Biochemist: The target is a WXG100 family type VII secretion target from Microbacteriaceae, possibly just one domain of it, and the binder is an antibody Fv.

Target sequence: MAGVIADPKDLRNVRSALDRCQKDIDRALAQVRGTLRSANWRDDRRVKFEKDLESLLGSIARFSKDADELKTYLGRKADELDRFLSN

Starting design: VH: EVQLVQSGAEVKKPGSSVKVSCKASGGTSSSYSVNWVRQAPGQGLEWMGGIALYVGEINYAQKFQGRVTITADESTSTAYMELSSLRSEDTAVYFCARALGVFTLNLLIWGQGTMVTVSS VL: QSVLTQPPSASGTPGLRVTISCSGSSSNTGDSTVNWYQHLPGTAPKLLIHSNNERPSGVPDRFSGSKSGTSASLAISGLQSEDEADYYCAAVYLLTGSLVFGGGTKLTVL

Structure prediction before any mutation:
């Protein structure tokens, strides 16, 4: 297709991959939180790790917000391209 | 555009239990959590707990641990909060709220609230 | 048990700036994130600020948040009569998946 900058199928594939990435991250972080909650570990290194982990979770929350916005864009763009290409 | 619709107002006697439902409509594919927040008359907001639907994690505020049970039925897109051993100070408006993402607790989408009155 | 302290009331003049404080200890606001909610009685609360200083889509930029150490602040510039409401800070503990609200501040616009 002359002038087409993207394949709508590829845009939807990227959206799906991003959705899976977010879900995998959520599951991994829930496991880390659960393991840490039950761990018999009390020292200054744990305190520092908890602070670093809290910061990481905040960064991942920001990533998830950006990913949600991108997924919305990719879905909308793919739908627009489908309508264009059906002519 | 997700909407959260809660069950209707209830009047309960001390010592009984109440179960409030929160049904999502409008569909979604994102990971999210459903959280319960209450406000007694003349008081502030209190987070009671929440459930992360994709991962199945449930967290309760310490004040309500042992009295509150939060569950979800994914087939009906409905979350539930049950509060037992009711007292007059449990009289409040109970809200459900949805956070996009499991860990942020950014409560963006709110139900209309359910008034629960506990009186003799 | 975590406690977030807000002034019970605040007031401001239309067109000017008001700030609402939220303070806690190093264990509740130090390394956690802070959210802010607007609550008009009879309605559901509305999220104004998340992640200390970020606005959700649709929230005017005259609302801003900041956090320094164990203290957080909500600022409202260009104050309007419709801003008269209750305002709550909330500490978000990402590690435990929990949230604690402050006591709330009733803002009056004079």
């Amino acid at each position: 297709m002359a002038g087409v900058i993207a394949d709508p199928k590829d845009l939807r594939n990227v959206r799906s991959a991003l959705d899976r990435c977010q879900k995998d991250i959520d599951r991994a972080l829930a496991q880390v939180r659960g393991t840490l909650r039950s761990a018999n570990w009390r020292d200054d290194r744990r305190v520092k790790f908890e602070k670093d982990l809290e910061s990481l979770l905040g960064s991942i929350a920001r990533f998830s917000k950006d990913a949600d916005e991108l997924k919305t864009y990719l879905g909308r763009k793919a739908d627009e391209l489908d309508r264009f290409l059906s002519n | 555009e997700v909407q959260l619709v809660q069950s209707g107002a209830e009047v309960k006697k001390p010592g009984s239990s109440v179960k409030v439902s929160c049904k999502a409509s409008g569909g979604t594919s994102s990971s999210y959590s459903v959280n319960w927040v209450r406000q007694a008359p003349g008081q502030g907001l209190e987070w009671m707990g929440g459930i992360a639907l994709y991962v199945g994690e449930i967290n309760y505020a310490q004040k309500f641990q042992g009295r509150v049970t939060i569950t979800a039925d994914e087939s009906t897109s409905t979350a539930y909060m049950e509060l037992s051993s009711l007292r007059s100070e449990d009289t409040a408006v109970y809200f459900c709220a949805r956070a996009l993402g499991v860990f942020t607790l950014n409560l963006l989408i709110w139900g209309q609230g359910t008034m629960v009155t506990v009186s003799s | 048990q975590s406690v977030l302290t807000q002034p019970p009331s605040a007031s401001g003049t239309p067109g000017l700036r008001v700030t609402i404080s939220c303070s806690g200890s190093s264990s509740n606001t130090g390394d956690s994130t802070v959210n802010w909610y607007q609550h008009l009685p009879g309605t559901a609360p509305k999220l104004l600020i998340h992640s200390n200083n970020e606005r959700p889509s649709g929230v005017p930029d005259r609302f801003s948040g900041s956090k320094s150490g164990t203290s957080a602040s909500l600022a409202i510039s260009g104050l309007q009569s419709e801003d008269e409401a209750d305002y709550y800070c909330a500490a978000v503990y990402l590690l435990t998946g929990s949230l604690v609200f402050g006591g709330g501040t009733k803002l009056t616009v004079l």

How does the antibody sit?

Structural biologist: It lies against a helical surface. All structures and binding changes here come from computer prediction, not from measurement. Numbering runs sequentially along each chain, with HC for heavy and LC for light.

HC Y54, V55, V102 and F103 cover the target's stretch from K23 to R33. HC S31 hydrogen-bonds to target D26, HC E57 forms a salt bridge with target R33, and HC N59 hydrogen-bonds to target R37. In CDR-L3, LC L94 and L95 rest against target E50, L53, E54 and L57, with backbone hydrogen bonds to target R33 and E54. LC E54 pairs with target R62.

Biochemist: What does HC S31G/LC E54D/LC L95A do?

Structural biologist: It is predicted to be neutral, so the starting design remains the baseline. HC G31 cannot make serine's hydrogen bond to target D26, and the shorter LC D54 loses the salt bridge to target R62. LC A95 gives up target E50 but keeps L53 and the backbone bond to E54. HC E57 gains contact with target A30. The lost contacts seem dispensable here, though simultaneous swaps can mask one another.

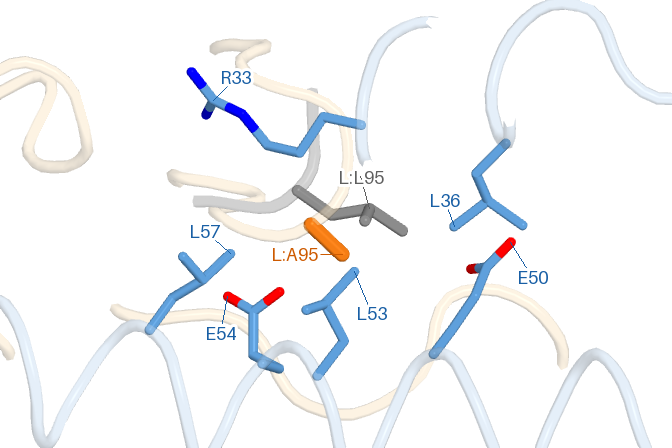
LC L95A is shown near target E50, L53 and E54, with the old side chain gray, the new one orange and target residues blue. Each close-up shows one of several predicted models, with close polar atoms joined by dashes; the description keeps to bonds found in a majority of the models.

Biochemist: And HC S29E/LC D31Y/LC L95Q?

Structural biologist: Predicted affinity holds about level, and the baseline stays. HC 29 is peripheral with either residue, and LC Y31 loses aspartate's faint contact with target E54. LC Q95 only grazes target R33 and E54, leaving leucine's contacts behind. The bridge to target R62 also goes, but LC S32 gains a hydrogen bond to target E54, which may compensate.

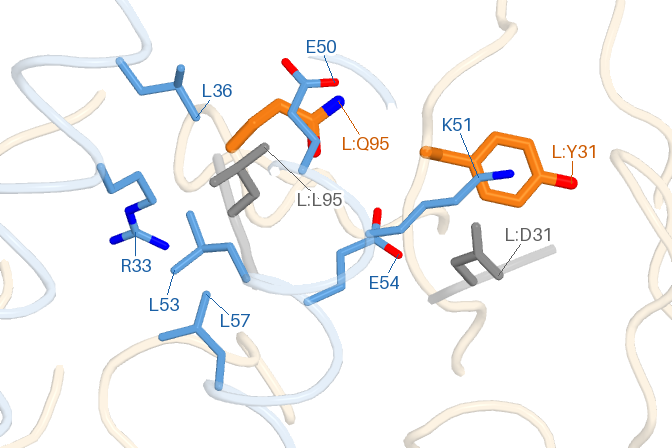
LC L95Q and LC D31Y are shown with target E50, K51, L53 and E54.

Biochemist: How about HC V55L/HC F103L/LC G97Y?

Structural biologist: This variant outperforms the baseline in silico and replaces it. HC L55 in CDR-H2 keeps target D26 and R27 but loses A30. In CDR-H3, phenylalanine at HC 103 spans target D26, L29, A30 and R33, whereas leucine settles on L29. LC Y97 lies against target R33, which glycine hardly reaches. LC E54 also gains a bridge to target K65, and LC L95 reaches target L57. No single swap can take the credit.

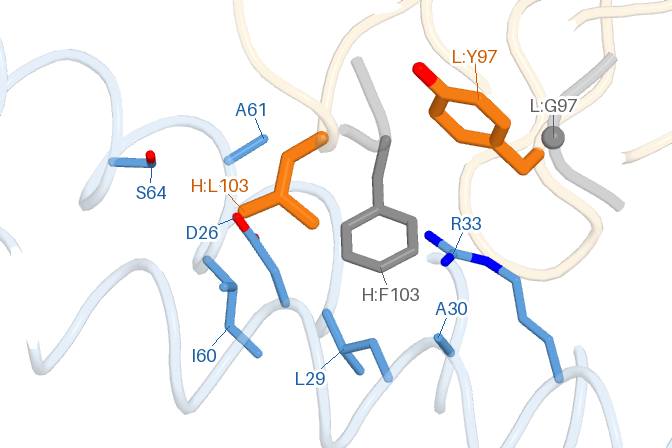
HC F103L and LC G97Y are shown with target D26, L29, A30 and R33.

Biochemist: What happens with LC L94I alone?

Structural biologist: Predicted binding is weaker, so the swap is dropped. Isoleucine still touches target L57 and keeps the backbone bond to R33, but loses the one to E54. The antibody shifts, gaining some HC contacts while breaking the links from HC N59 to target R37 and LC E54 to target K65. Branching closer to the backbone may disturb how this loop sits.

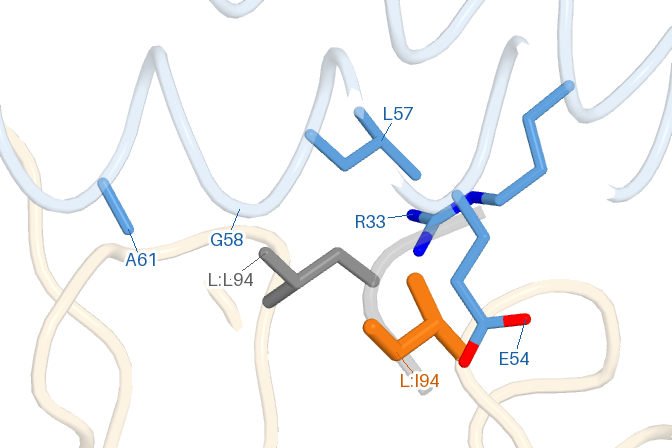
LC L94I is shown with target R33, E54 and L57.

Biochemist: What about HC V102S, in CDR-H3?

Structural biologist: Predicted affinity rises, making this the new baseline. Valine presses against target D26, while serine only brushes D26 and S64. The contacts alone do not explain the gain, but a small polar group plausibly suits the neighboring carboxylate better than a hydrophobic one.

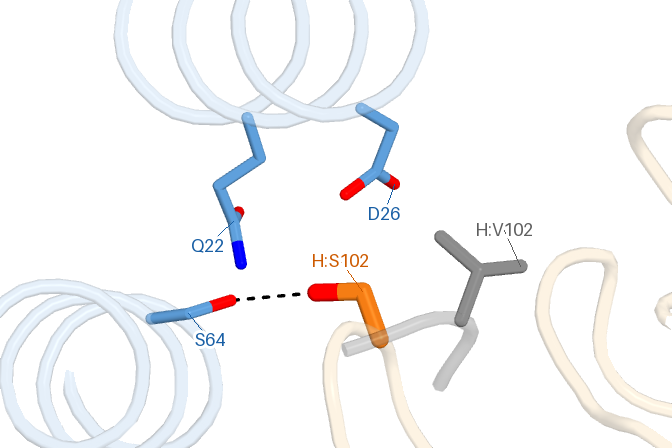
HC V102S is shown with target Q22, D26 and S64.

Biochemist: And LC L94I on this background?

Structural biologist: It is predicted to be strongly deleterious and is not kept. Again the backbone bond to target E54 disappears, the antibody moves, and the bridge to target K65 breaks. This time HC L103 also leaves target I60 and A61, which it contacts in the baseline, and touches D26. Losing that hydrophobic seat may explain the larger penalty.

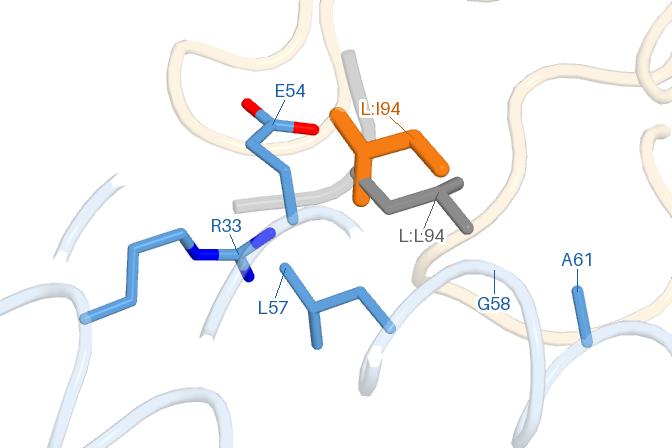
LC L94I is shown with target R33, E54, L57 and A61.

Biochemist: What does the neighboring swap, LC Y93S, do?

Structural biologist: It underperforms in silico, leaving the baseline unchanged. Serine makes a hydrogen bond to target E54, which tyrosine only skims, but LC L95 loses target L36 and L57. The new bond apparently does not repay the hydrophobic contact lost further along the loop.

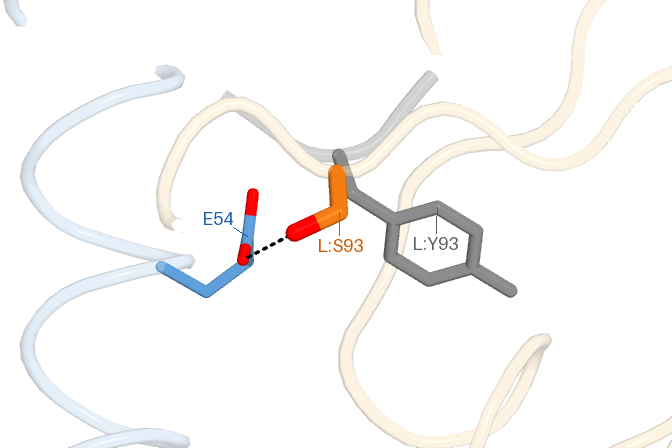
LC Y93S is shown beside target E54.

Biochemist: How does HC L108D/LC L94I/LC Y97A fare?

Structural biologist: Predicted binding is stronger, and all three swaps enter the baseline. HC 108 has no lasting contact with the target before or after. LC A97 still touches target R33, and LC I94 now keeps the backbone bonds to both R33 and E54. HC S102 adds a backbone bond to target R33. Perhaps removing the bulky tyrosine lets the loop accommodate isoleucine, but an indirect effect of HC D108 cannot be excluded.

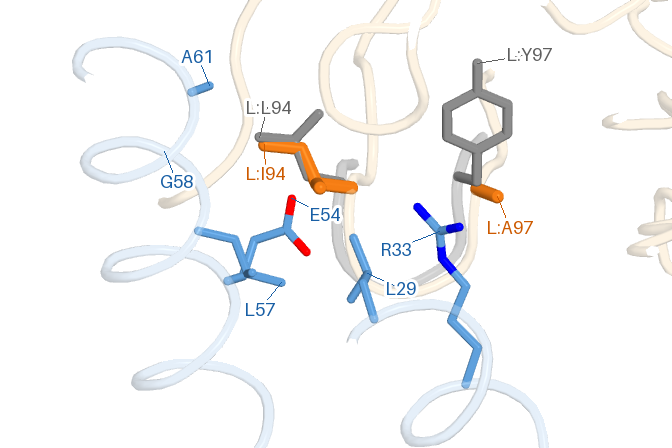
LC L94I and LC Y97A are shown with target R33, E54 and L57.

Biochemist: What about HC A52F, in CDR-H2?

Structural biologist: The swap is predicted to be neutral and is not adopted. Alanine stays clear of the target, and phenylalanine just grazes target R33. An aromatic ring can stack against arginine, but this one seems to make too little contact to matter.

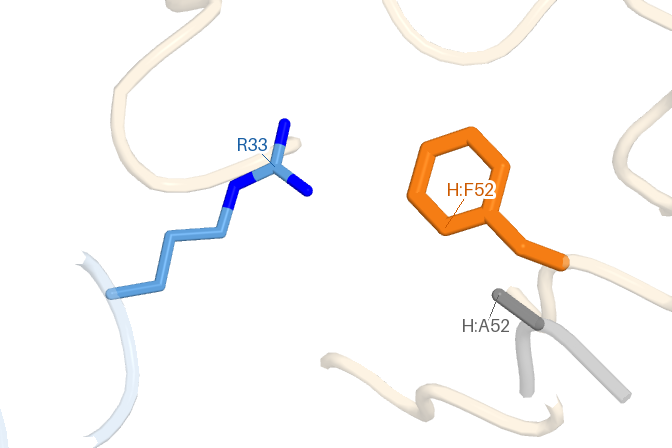
HC A52F is shown with target R33.

Biochemist: And HC E57Y/HC L103Y/LC Y93K?

Structural biologist: Predicted affinity falls, so the baseline stands. HC Y57 still touches target R33 but cannot form glutamate's salt bridge. HC Y103 retains leucine's contacts with target I25, I60 and A61, spreads further, and hydrogen-bonds to D26 and the Q22 backbone. Meanwhile HC Y54 loses its bond to target D26, and HC S102 loses contact there. LC K93, like tyrosine, only skims target E54. The lost bridge or crowding around D26 could be responsible, but the swaps are not separated.

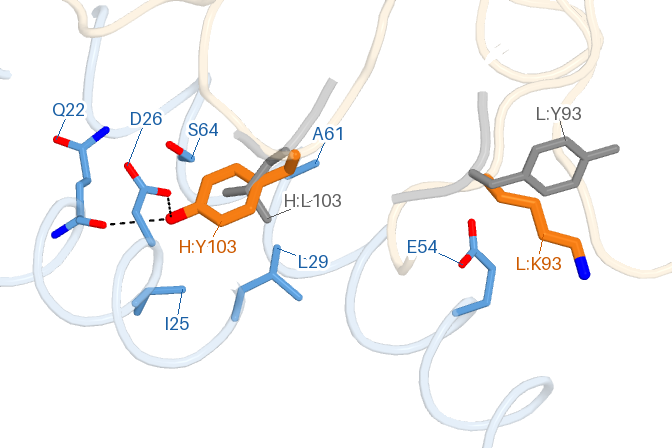
HC L103Y and LC Y93K are shown with target Q22, I25, D26, E54 and A61.

Biochemist: What does LC Y93R do by itself?

Structural biologist: It is predicted to be beneficial and joins the baseline. Tyrosine's faint contact with target E54 gives way to a salt bridge with target E50, although LC L95 loses a backbone bond to target R33. Neither serine nor lysine makes that bridge in the earlier variants, so arginine's reach and broad charged tip probably matter.

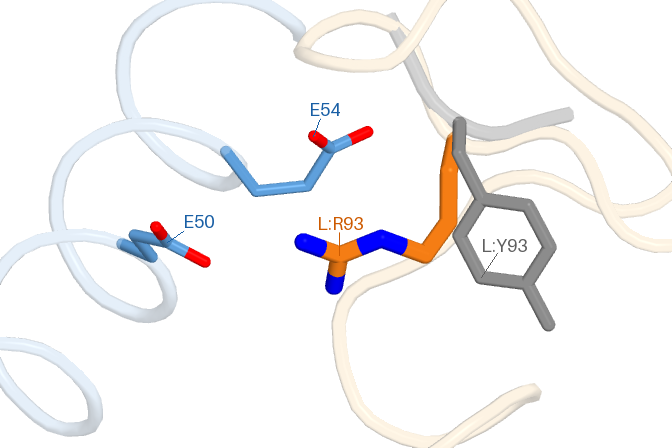
LC Y93R is shown with target E50 and E54.

Biochemist: How about HC S102L?

Structural biologist: Predicted binding weakens, and serine stays. In this baseline, serine hydrogen-bonds to target D26. Leucine still touches D26 and bonds to it and to target R33 through the backbone, but has no hydroxyl to offer. Together with the valine result, this suggests that a small polar residue belongs beside that aspartate.

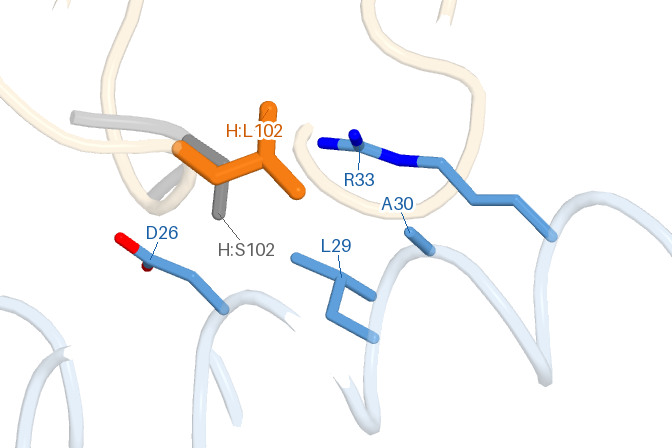
HC S102L is shown with target D26, L29, A30 and R33.

Biochemist: And HC A52F/HC E57D/HC L100K?

Structural biologist: Predicted affinity is about the same, so nothing carries forward. HC F52 stays off the target, and HC K100 only brushes target D68, where leucine makes no contact. HC D57 keeps the bridge to target R33 and adds one to R37, so either acid appears to suit this basic patch. LC R93 gains a bridge to target E54, but HC Y54 loses its hold on target D26, possibly offsetting the gains.

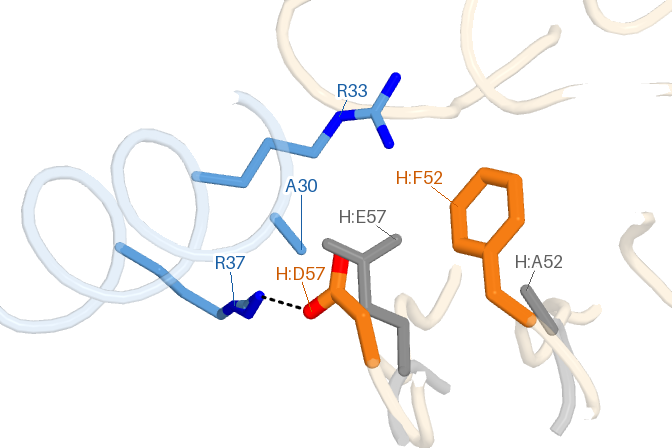
HC E57D and HC A52F are shown with target A30, R33 and R37.

Biochemist: What happens with LC L95K?

Structural biologist: It underperforms drastically in silico and is discarded. Leucine nestles among target L36, E50, L53 and L57, with a backbone bond to E54. With lysine, the prediction finds no reliable placement for the antibody, so its contacts are unknown. Alanine and glutamine are tolerated in earlier combinations, which suggests that the trouble is a positive charge among those leucines and near target R33.

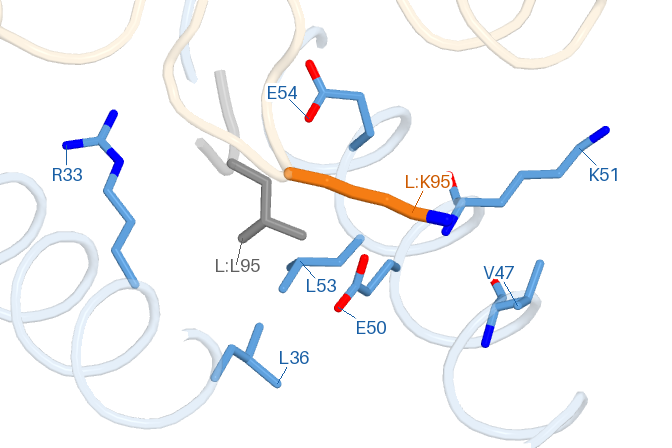
LC L95K is laid onto the baseline's pose, with target R33, L36, E50, L53 and E54.

Biochemist: What about HC A52F/HC L100K/LC S32L?

Structural biologist: The combination is predicted to be neutral, and the baseline holds. Neither HC position engages the target before or after. LC L32 in CDR-L1 reaches target E54, unlike serine, but LC R93 loses its bridge to target E50, and HC Y54 moves from target D26 to R27. The changes seem to cancel.

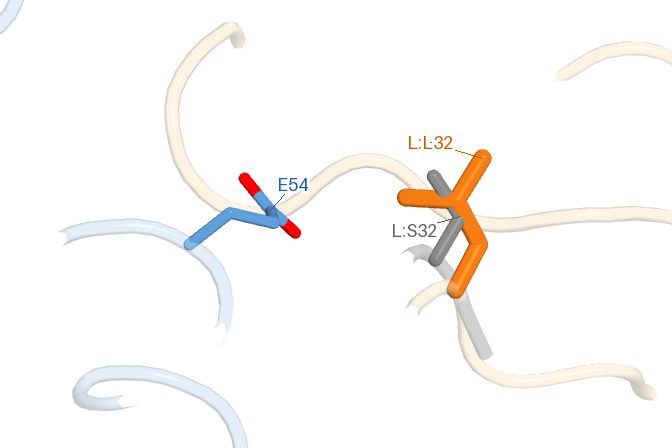
LC S32L is shown beside target E54.

Biochemist: Which design is best overall?

Structural biologist: The baseline established by LC Y93R. Relative to the start, it carries HC V55L/V102S/F103L/L108D and LC Y93R/L94I/G97A. Its predicted binding is far stronger, and its interface is modelled with confidence.

Final design: VH: EVQLVQSGAEVKKPGSSVKVSCKASGGTSSSYSVNWVRQAPGQGLEWMGGIALYLGEINYAQKFQGRVTITADESTSTAYMELSSLRSEDTAVYFCARALGSLTLNLDIWGQGTMVTVSS VL: QSVLTQPPSASGTPGLRVTISCSGSSSNTGDSTVNWYQHLPGTAPKLLIHSNNERPSGVPDRFSGSKSGTSASLAISGLQSEDEADYYCAAVRILTASLVFGGGTKLTVL

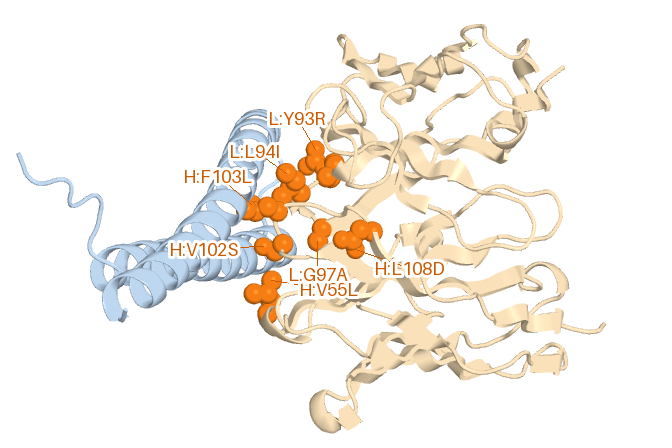
The final complex is shown with the target pale blue, the binder pale orange and side chains that differ from the start as orange spheres.

Biochemist: So what does this target want from a binder?

Structural biologist: The predictions favor hydrophobic contacts bordered by matched polar groups. Leucine at HC 103 covers target I25, I60 and A61. LC I94 and L95 cover target L36, L53 and L57, while backbone bonds tie that loop to target R33 and E54.

Around target D26, the predictions favor a small polar residue at HC 102, with HC Y54 and L55 alongside. They favor arginine at LC 93 for target E50 and an acid at HC 57 for target R33. HC N59 with target R37, LC D31 with target K51 and LC E54 with target K65 complete the rim.

They disfavor lysine at LC 95, serine at LC 93 and hydrophobic side chains at HC 102. Isoleucine at LC 94 is disfavored on its own, and succeeds only in the company of LC A97 and HC D108. Added contacts offer little predicted benefit when they displace existing ones.